Client: The target is the BppU N-terminal domain-containing protein from Megasphaera elsdenii: MAKIKQTTPTHDFVVPQGEDFIFQLKLYTGDNTGKQPLNITGYQFRCEVREEAGDDSPAMTADCHIVNNVSGIVEIHFKADDSDTLELDGTYYGELSQYTYDVFEVDSDGLEKRILCGYLYVSPSVSNR

My starting design is this antibody Fv: VH: QVQLVQSGAELKKPGSSVKVSCKASGYTFTDHSMNWVKQAPGQGLEWIGRIRPKSGRTHYNQDFKDKATLTVDKSTNTAYMELSSLRSEDTAVYYCARSLGVTRLDWGQGTLVTVSS VL: DIQMTQSPSTLSASVGDRVTITCKASENIEIFLSWYQQKPGKAPKLLIYGADALETGVPSRFSGSGSGTDFTLTISSLQPDDFATYYCGQSVNPPPTFGQGTKVEVK

Backbone model:
Amino acid sequence: MAKIKQTTPTHDFVVPQGEDFIFQLKLYTGDNTGKQPLNITGYQFRCEVREEAGDDSPAMTADCHIVNNVSGIVEIHFKADDSDTLELDGTYYGELSQYTYDVFEVDSDGLEKRILCGYLYVSPSVSNR
Amino acid sequence: QVQLVQSGAELKKPGSSVKVSCKASGYTFTDHSMNWVKQAPGQGLEWIGRIRPKSGRTHYNQDFKDKATLTVDKSTNTAYMELSSLRSEDTAVYYCARSLGVTRLDWGQGTLVTVSS
Amino acid sequence: DIQMTQSPSTLSASVGDRVTITCKASENIEIFLSWYQQKPGKAPKLLIYGADALETGVPSRFSGSGSGTDFTLTISSLQPDDFATYYCGQSVNPPPTFGQGTKVEVK
């Protein structure tokens, strides 16, 4: 009997605490025979960070901007001030603290889909914050 | 020098509760999660839960969420674990352990809790 | 939950022997594996973290290897101080879990 497995793409990040960390997603149609950039006009995006997936509230929420709606480009921003509030498990830059995140899209019809998930590892910073 | 000093051994009757303390020194208490681990006699290690000292936020192993309660007192740099409704299978050595990143634990000396009628 | 399975459960050895203990994770944990040594009446002591990084003060006869799901602790030449129980552990995928232990005892 085959197990049901989650199919959301995964990616893990390492982010220095107190650094503005920005990355972009380029979205495509689901057509396996010829992918085209997804027009995300009217879409909304949400990215929450938690210590564990079942927590009642996020530890922080990233800003999500549509950069180019026709080309399907959205920007996710973990703000420095928000990551500064995260509790850590260490003081040395190699002593990473583990958080989890996902990114949801809400299409123009209001349908929600998880499009990315993974771990967010937060590295302590030496400089004053 | 980092030290985690736990309270002394406890002898308890079934149905009672116990609160084990773990006093931390030699580091900034709020910079590291505090974990608790059970080791029953002759058995392996079982993670109970952890607490973030700054916020007091906790995460529990599902097997212990109705058994253990974790707290901290930031003014005394002390973590506590309370075990409720004690039964004979709760007889074990209980360790506190601070997290050093994802992979490393730094352990206290352990506290024997014996539950017998 | 990630199951950590150690082999063997018990190992009889003599001083000077090369000892190998294995640990298998039920899911990929990359290199996020630690090894602990525990003697009777004592707390566990960290030996190796990140699969192969030796903790400060641990003798060089201890080494670790592996990634993904299969990991190995090796003691190149067993010393009298090394008769103990060894545990592997992971904390990258909550909840943290440990292997059931490997007791290394005198032959």

Where do they meet?

Consultant: Every structure and outcome here is computed, so the rankings come from prediction and not from an assay. Numbering runs sequentially along each chain. The site is mostly acidic loops, including target E51, E52, D55, E87, D89 and E95, beside strands bearing Q98, Y99, Y119 and Y121.

VH makes most of the contacts. In CDR-H2, R50 forms a salt bridge with target E52, R52 with E51 and D89, and R57 with E51. VH S33 and G101 hydrogen bond to target D89, while VH V102 and CDR-L3 reach the strands.

Client: What does VH L100R do?

Consultant: It ranks higher and becomes the working design. In this CDR-H3 position, leucine only grazes target D89 and E95, and so does arginine, so direct contacts don't explain the gain. A positive charge may simply suit those acidic neighbours better than a hydrophobic side chain does.

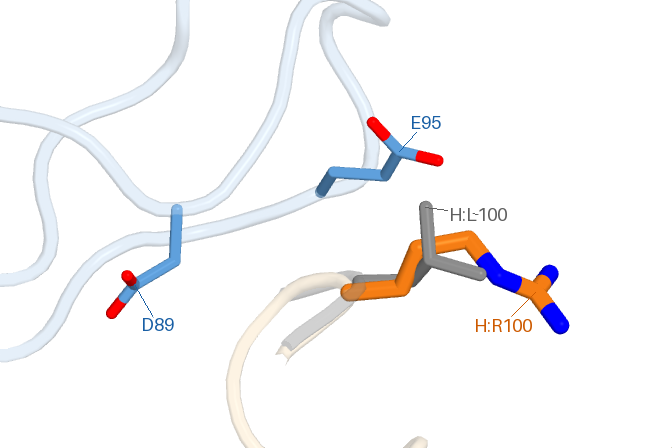
VH L100R beside target D89 and E95, with the old side chain gray, the new one orange and target residues blue. Throughout, dashed lines are the polar contacts of just the one model drawn; only those that persist from model to model count as bonds in the text.

Client: What about VH R50G?

Consultant: That candidate ranks far lower. Glycine has no side chain to replace the arginine's salt bridge with target E52, and the antibody can no longer be placed reliably. Losing that charge pair is a likely cause, though glycine may also loosen the backbone.

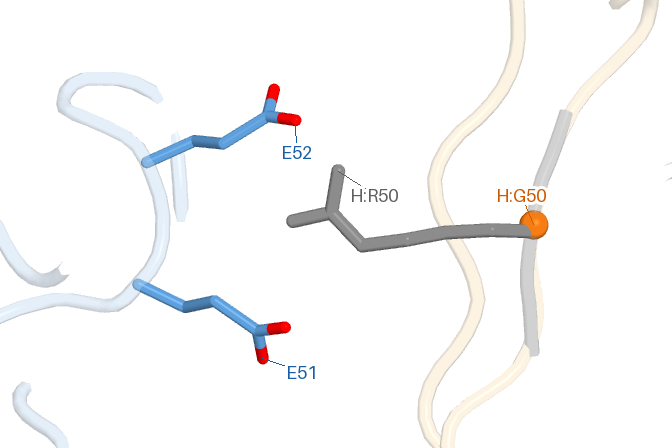
VH R50G overlaid on the earlier design's pose, with target E51 and E52.

Client: And VH R52E together with VH S99D?

Consultant: The pair is predicted to be very harmful. VH R52 bridges target E51 and D89, lies against E87 and hydrogen bonds to the L88 backbone, while VH S99 in CDR-H3 rests against D89. The candidate has no dependable pose. Two new carboxylates probably repel this acidic patch, but I can't divide the blame between them.

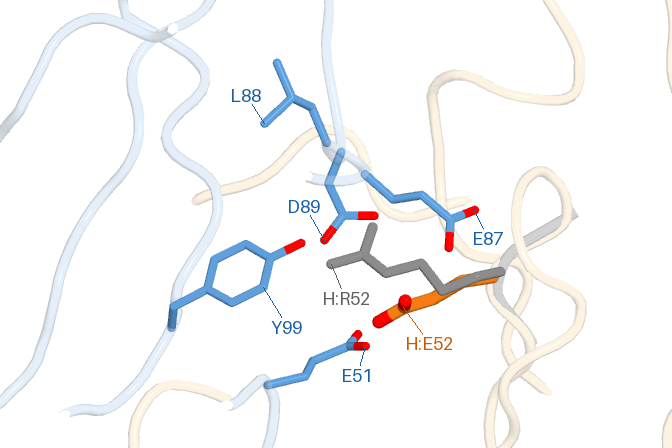
VH R52E overlaid on the earlier design's pose, among target E51, E87, L88, D89 and Y99.

Client: How does VL V92I fare?

Consultant: It ranks about the same, so the working design keeps valine. This CDR-L3 residue hydrogen bonds to target Q98 through its backbone, and isoleucine does likewise. The extra carbon appears to add nothing useful.

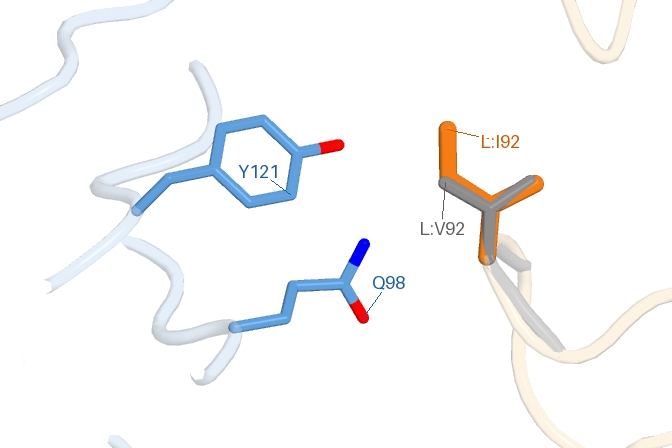
VL V92I near target Q98 and Y121.

Client: What happens with VH R50L?

Consultant: The ranking drops sharply. Leucine can't form the salt bridge to target E52, and the placement becomes uncertain. Since both glycine and a bulky hydrophobic residue fare badly, I infer that this position needs arginine's charge and reach.

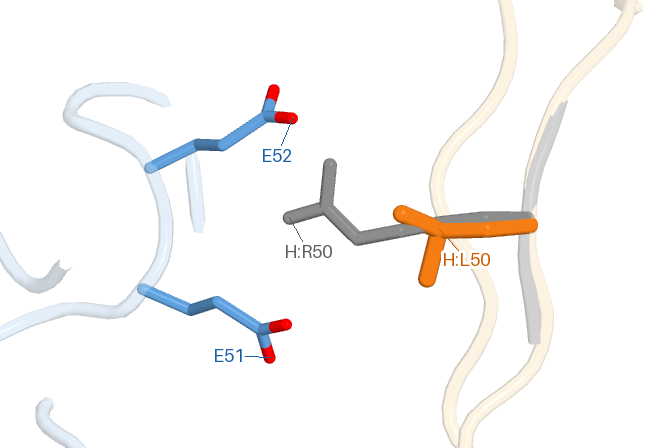
VH R50L overlaid on the earlier design's pose, with target E51 and E52.

Client: And VL V92T?

Consultant: It is predicted to be harmless, but brings no gain and isn't kept. Threonine retains the backbone hydrogen bond to target Q98 and adds one to Y119. Valine, isoleucine and threonine rank alike, which fits a position that works through its backbone, although all three share a similar branched shape.

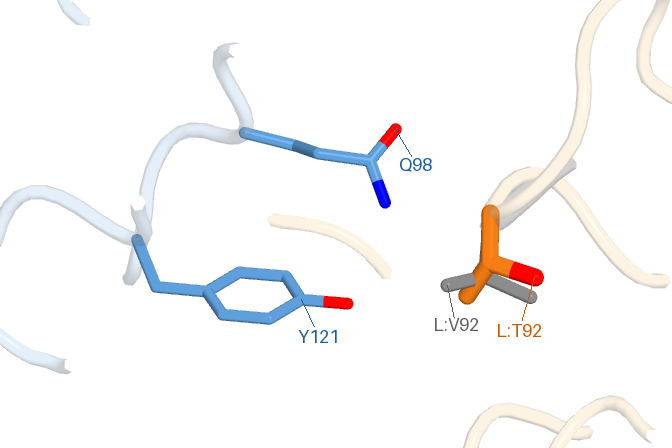
VL V92T near target Q98 and Y121.

Client: Suppose VH S33E is combined with VH S99N.

Consultant: That ranks much lower. VH S33 in CDR-H1 hydrogen bonds to target D89 through both backbone and side chain, and VH S99 sits against the same aspartate. With both replaced, no trustworthy pose emerges. Glutamate would put like charges together and asparagine might crowd the space, so either could be responsible.

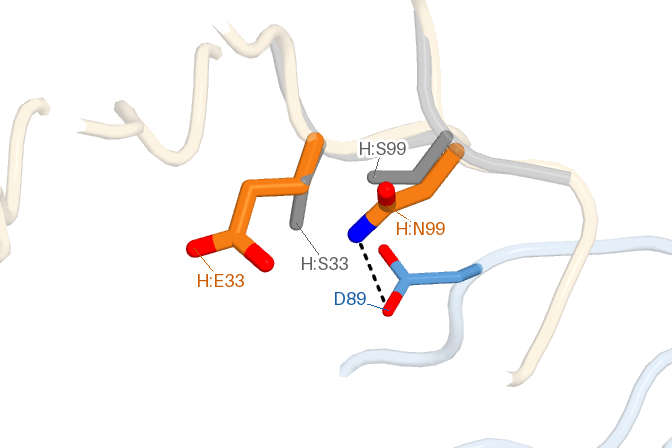
VH S33E and VH S99N around target D89.

Client: What about VH R57N with VL A53K?

Consultant: Together they are predicted to be helpful, and both join VH L100R in the working design. VH R57, which by this stage pairs with target D55, gives way to an asparagine that only brushes E51. VL position 53, in CDR-L2, has no consistent target contact before or after.

Elsewhere, VH V102 trades its packing against target L96 for Q98, and VH R52 loses its bond to the L88 backbone. These contacts don't account for the gain. The lysine might complement the acidic target from a distance, but neither change is seen alone.

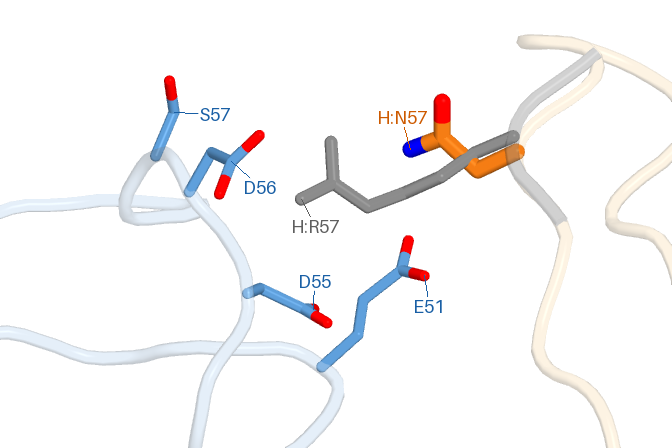
VH R57N with target E51, D55, D56 and S57.

Client: How about VH N57Y plus VH G101N?

Consultant: This candidate falls far below the working design. VH N57 has only a glancing contact with target E51, whereas VH G101 bonds backbone to backbone with D89. The new contacts can't be assigned with confidence. That close approach in CDR-H3 may require glycine's small size or flexibility, though the bulky tyrosine could also interfere.

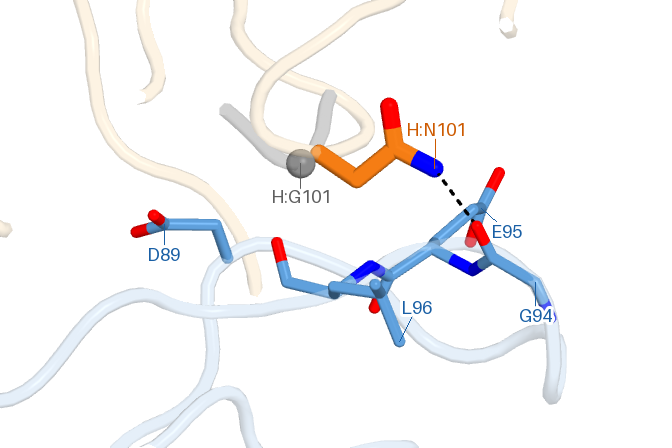
VH G101N near target D89, G94, E95 and L96.

Client: What do VH K54R and VH R100K do together?

Consultant: They leave the ranking essentially unchanged and aren't adopted. Either residue at VH 54, in CDR-H2, lies against target E87 and bonds to it through the backbone. Either residue at VH 100 now rests against target E95. VH R52 gains a hydrogen bond to target Y99, and VH V102 loses its Q98 contact. Both swaps preserve positive charge, which may be why they are tolerated.

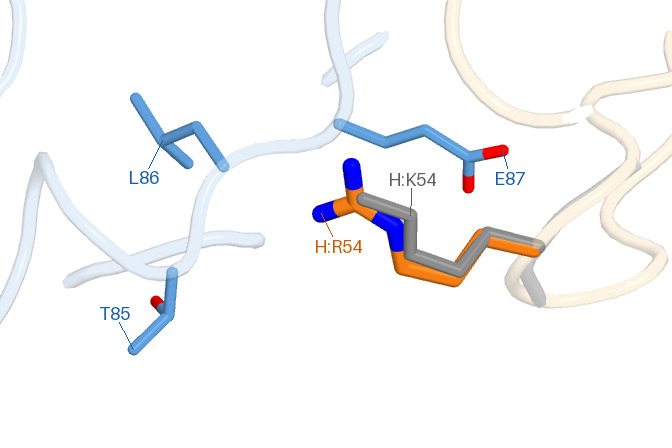
VH K54R beside target T85, L86 and E87.

Client: And VH T30S with VH R104A?

Consultant: The pair is predicted to be harmless, and the working design stays as it is. Threonine and serine at VH 30 both just skim target E87. Alanine at VH 104 removes a CDR-H3 salt bridge to target E95 with no evident net cost, suggesting that this bridge matters less than the one from VH R50.

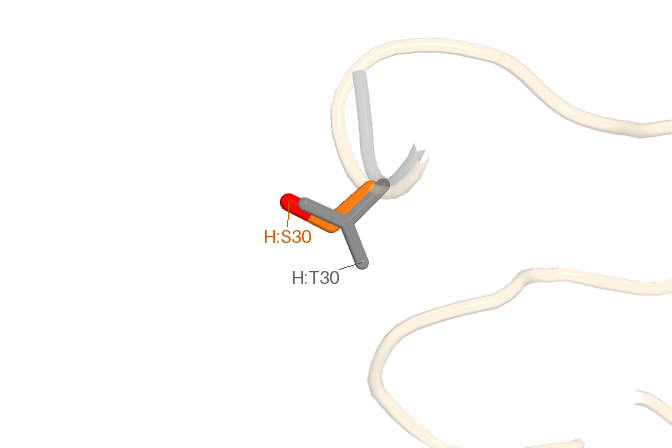
VH T30S, with no target residue close enough to be drawn.

Client: What of VH R52Y with VH P53G?

Consultant: It ranks far lower. Tyrosine lies against target E51 and E87 but lacks arginine's salt bridges to E51 and D89. Glycine, like the proline before it, hardly reaches E87. Contact without the charge seems a poor substitute here, though removing proline could also make CDR-H2 too flexible.

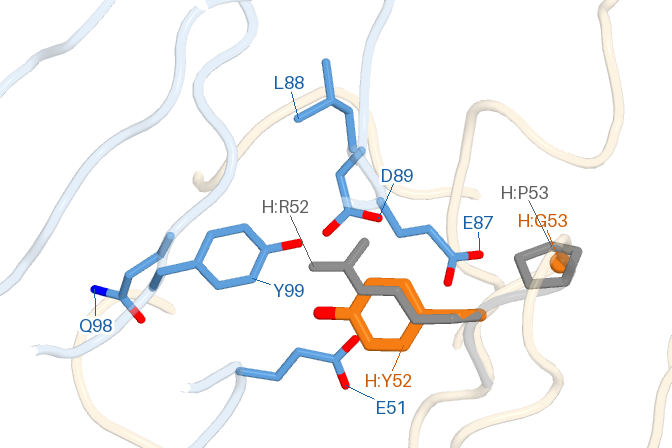
VH R52Y and VH P53G among target E51, E87, L88, D89, Q98 and Y99.

Client: How do VH V102S and VH R104I fare?

Consultant: They are predicted to be strongly harmful. Serine keeps valine's backbone bond to target L96 but loses its packing against Q98 and Y121. Isoleucine gives up the E95 salt bridge and finds no stable contact. Losing a nonpolar surface against the tyrosine ring plausibly matters, but the two effects aren't separated.

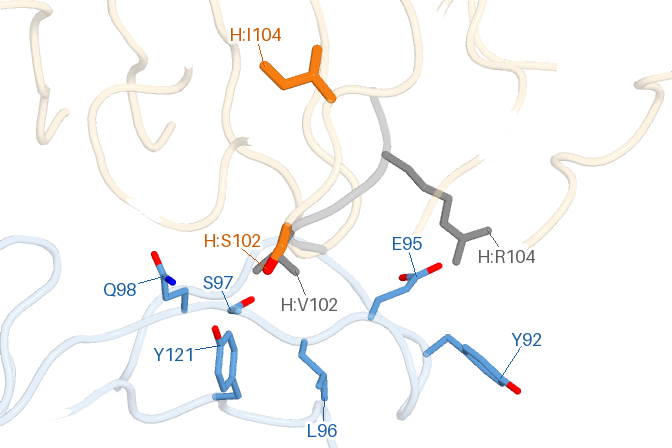
VH V102S and VH R104I with target Y92, E95, L96, S97, Q98 and Y121.

Client: And VH R104L alone?

Consultant: That ranks lower. The salt bridge to target E95 disappears, and leucine makes no lasting contact. Nearby, VH V102 loses both its backbone bond to target L96 and its contacts with Q98 and Y121. Since alanine is tolerated alongside VH T30S, the missing bridge is unlikely to be the whole explanation. A larger hydrophobic residue may disturb how CDR-H3 sits, which would also fit the isoleucine candidate.

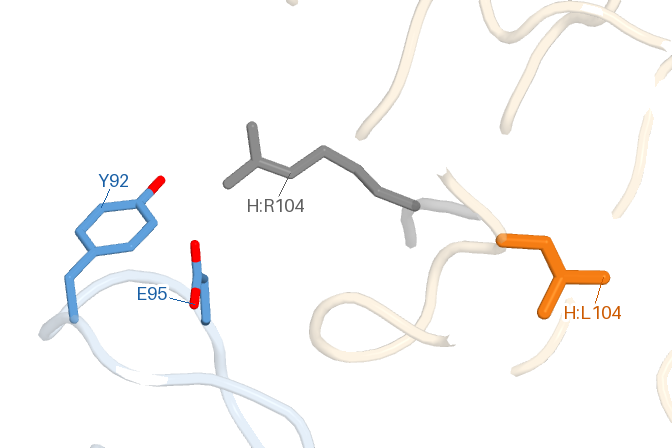
VH R104L near target Y92 and E95.

Client: What about VH K54W with VH S99N?

Consultant: The candidate ranks much lower. The original residues lie against target E87 and D89 respectively, and their replacements leave the pose unresolved. Tryptophan removes a positive charge and adds bulk beside an acidic loop. VH S99N now appears in two poor candidates, which makes crowding at target D89 a suspect without proving it.

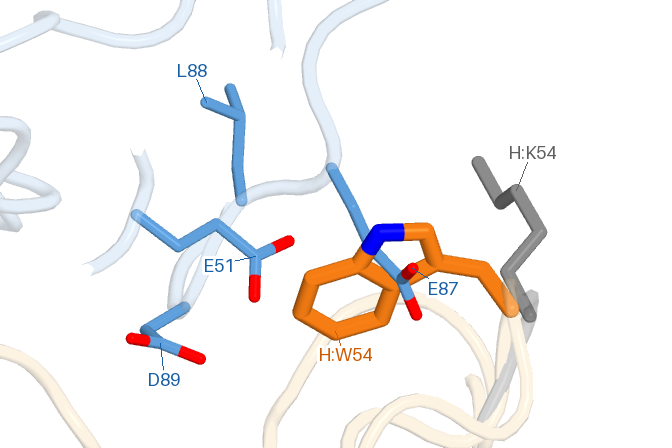
VH K54W overlaid on the earlier design's pose, with target E51, E87, L88 and D89.

Client: And VH S33G with VH K54R?

Consultant: This ranks higher, and both changes enter the working design. Glycine gives up serine's side-chain bond to target D89 but keeps the backbone one. Arginine retains lysine's E87 contacts and adds hydrogen bonds to the backbone of target T85 and L86. VH R52 also gains packing and a hydrogen bond with target Y99.

Arginine's broad tip is well suited to engaging neighbouring carbonyls. Still, VH K54R gives no gain when paired with VH R100K, and VH S33G never appears alone, so the credit belongs to the pair.

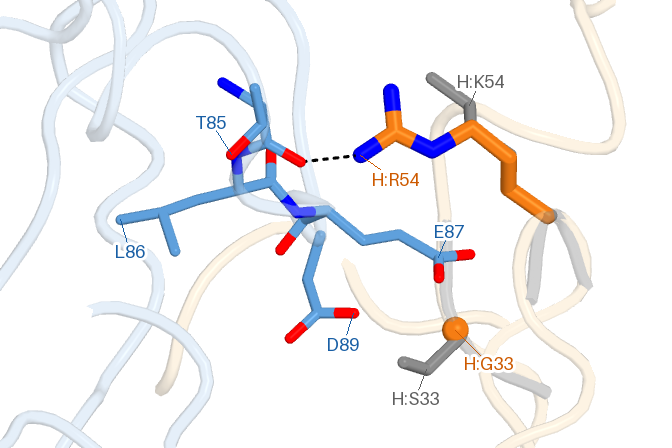
VH K54R and VH S33G with target T85, L86, E87 and D89.

Client: Which design comes out best overall?

Consultant: The one carrying VH S33G, K54R, R57N and L100R, plus VL A53K. It ranks far higher than the start, and its interface is predicted with confidence. Its sequence is: VH: QVQLVQSGAELKKPGSSVKVSCKASGYTFTDHGMNWVKQAPGQGLEWIGRIRPRSGNTHYNQDFKDKATLTVDKSTNTAYMELSSLRSEDTAVYYCARSRGVTRLDWGQGTLVTVSS VL: DIQMTQSPSTLSASVGDRVTITCKASENIEIFLSWYQQKPGKAPKLLIYGADKLETGVPSRFSGSGSGTDFTLTISSLQPDDFATYYCGQSVNPPPTFGQGTKVEVK

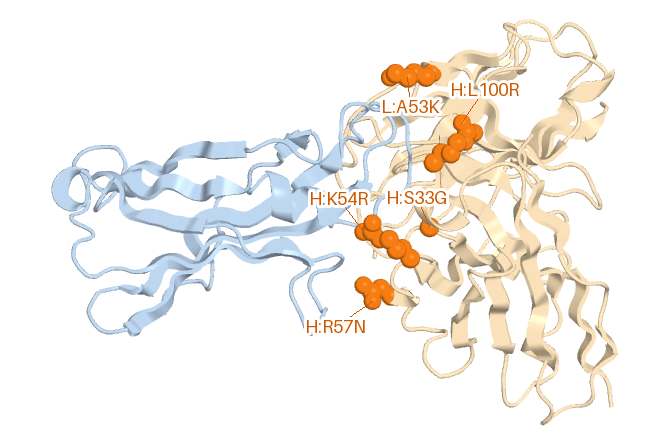
The whole final complex, with the target pale blue, the binder pale orange and side chains that differ from the start as orange spheres.

Client: So what does this target want from a binder?

Consultant: The predictions favor well-placed positive charge against its acidic loops. The clearest case is VH R50 facing target E52, followed by VH R52 between E51 and D89, where the evidence comes from paired changes. Basic residues also suit VH 54 near target E87 and VH 100 near E95. Not every salt bridge is needed, as VH 57 and 104 suggest.

Around target D89, they favor small residues and backbone hydrogen bonds: glycine or serine at VH 33, serine at VH 99 and glycine at VH 101. A compact hydrophobic side chain at VH 102 appears to suit target Y121, while VL 92 accepts valine, isoleucine or threonine.

They argue against replacing VH R50 or R52, placing acidic or larger side chains at the small positions around target D89, and putting a bulky hydrophobic residue at VH 104 or, less certainly, at VH 54 or 57.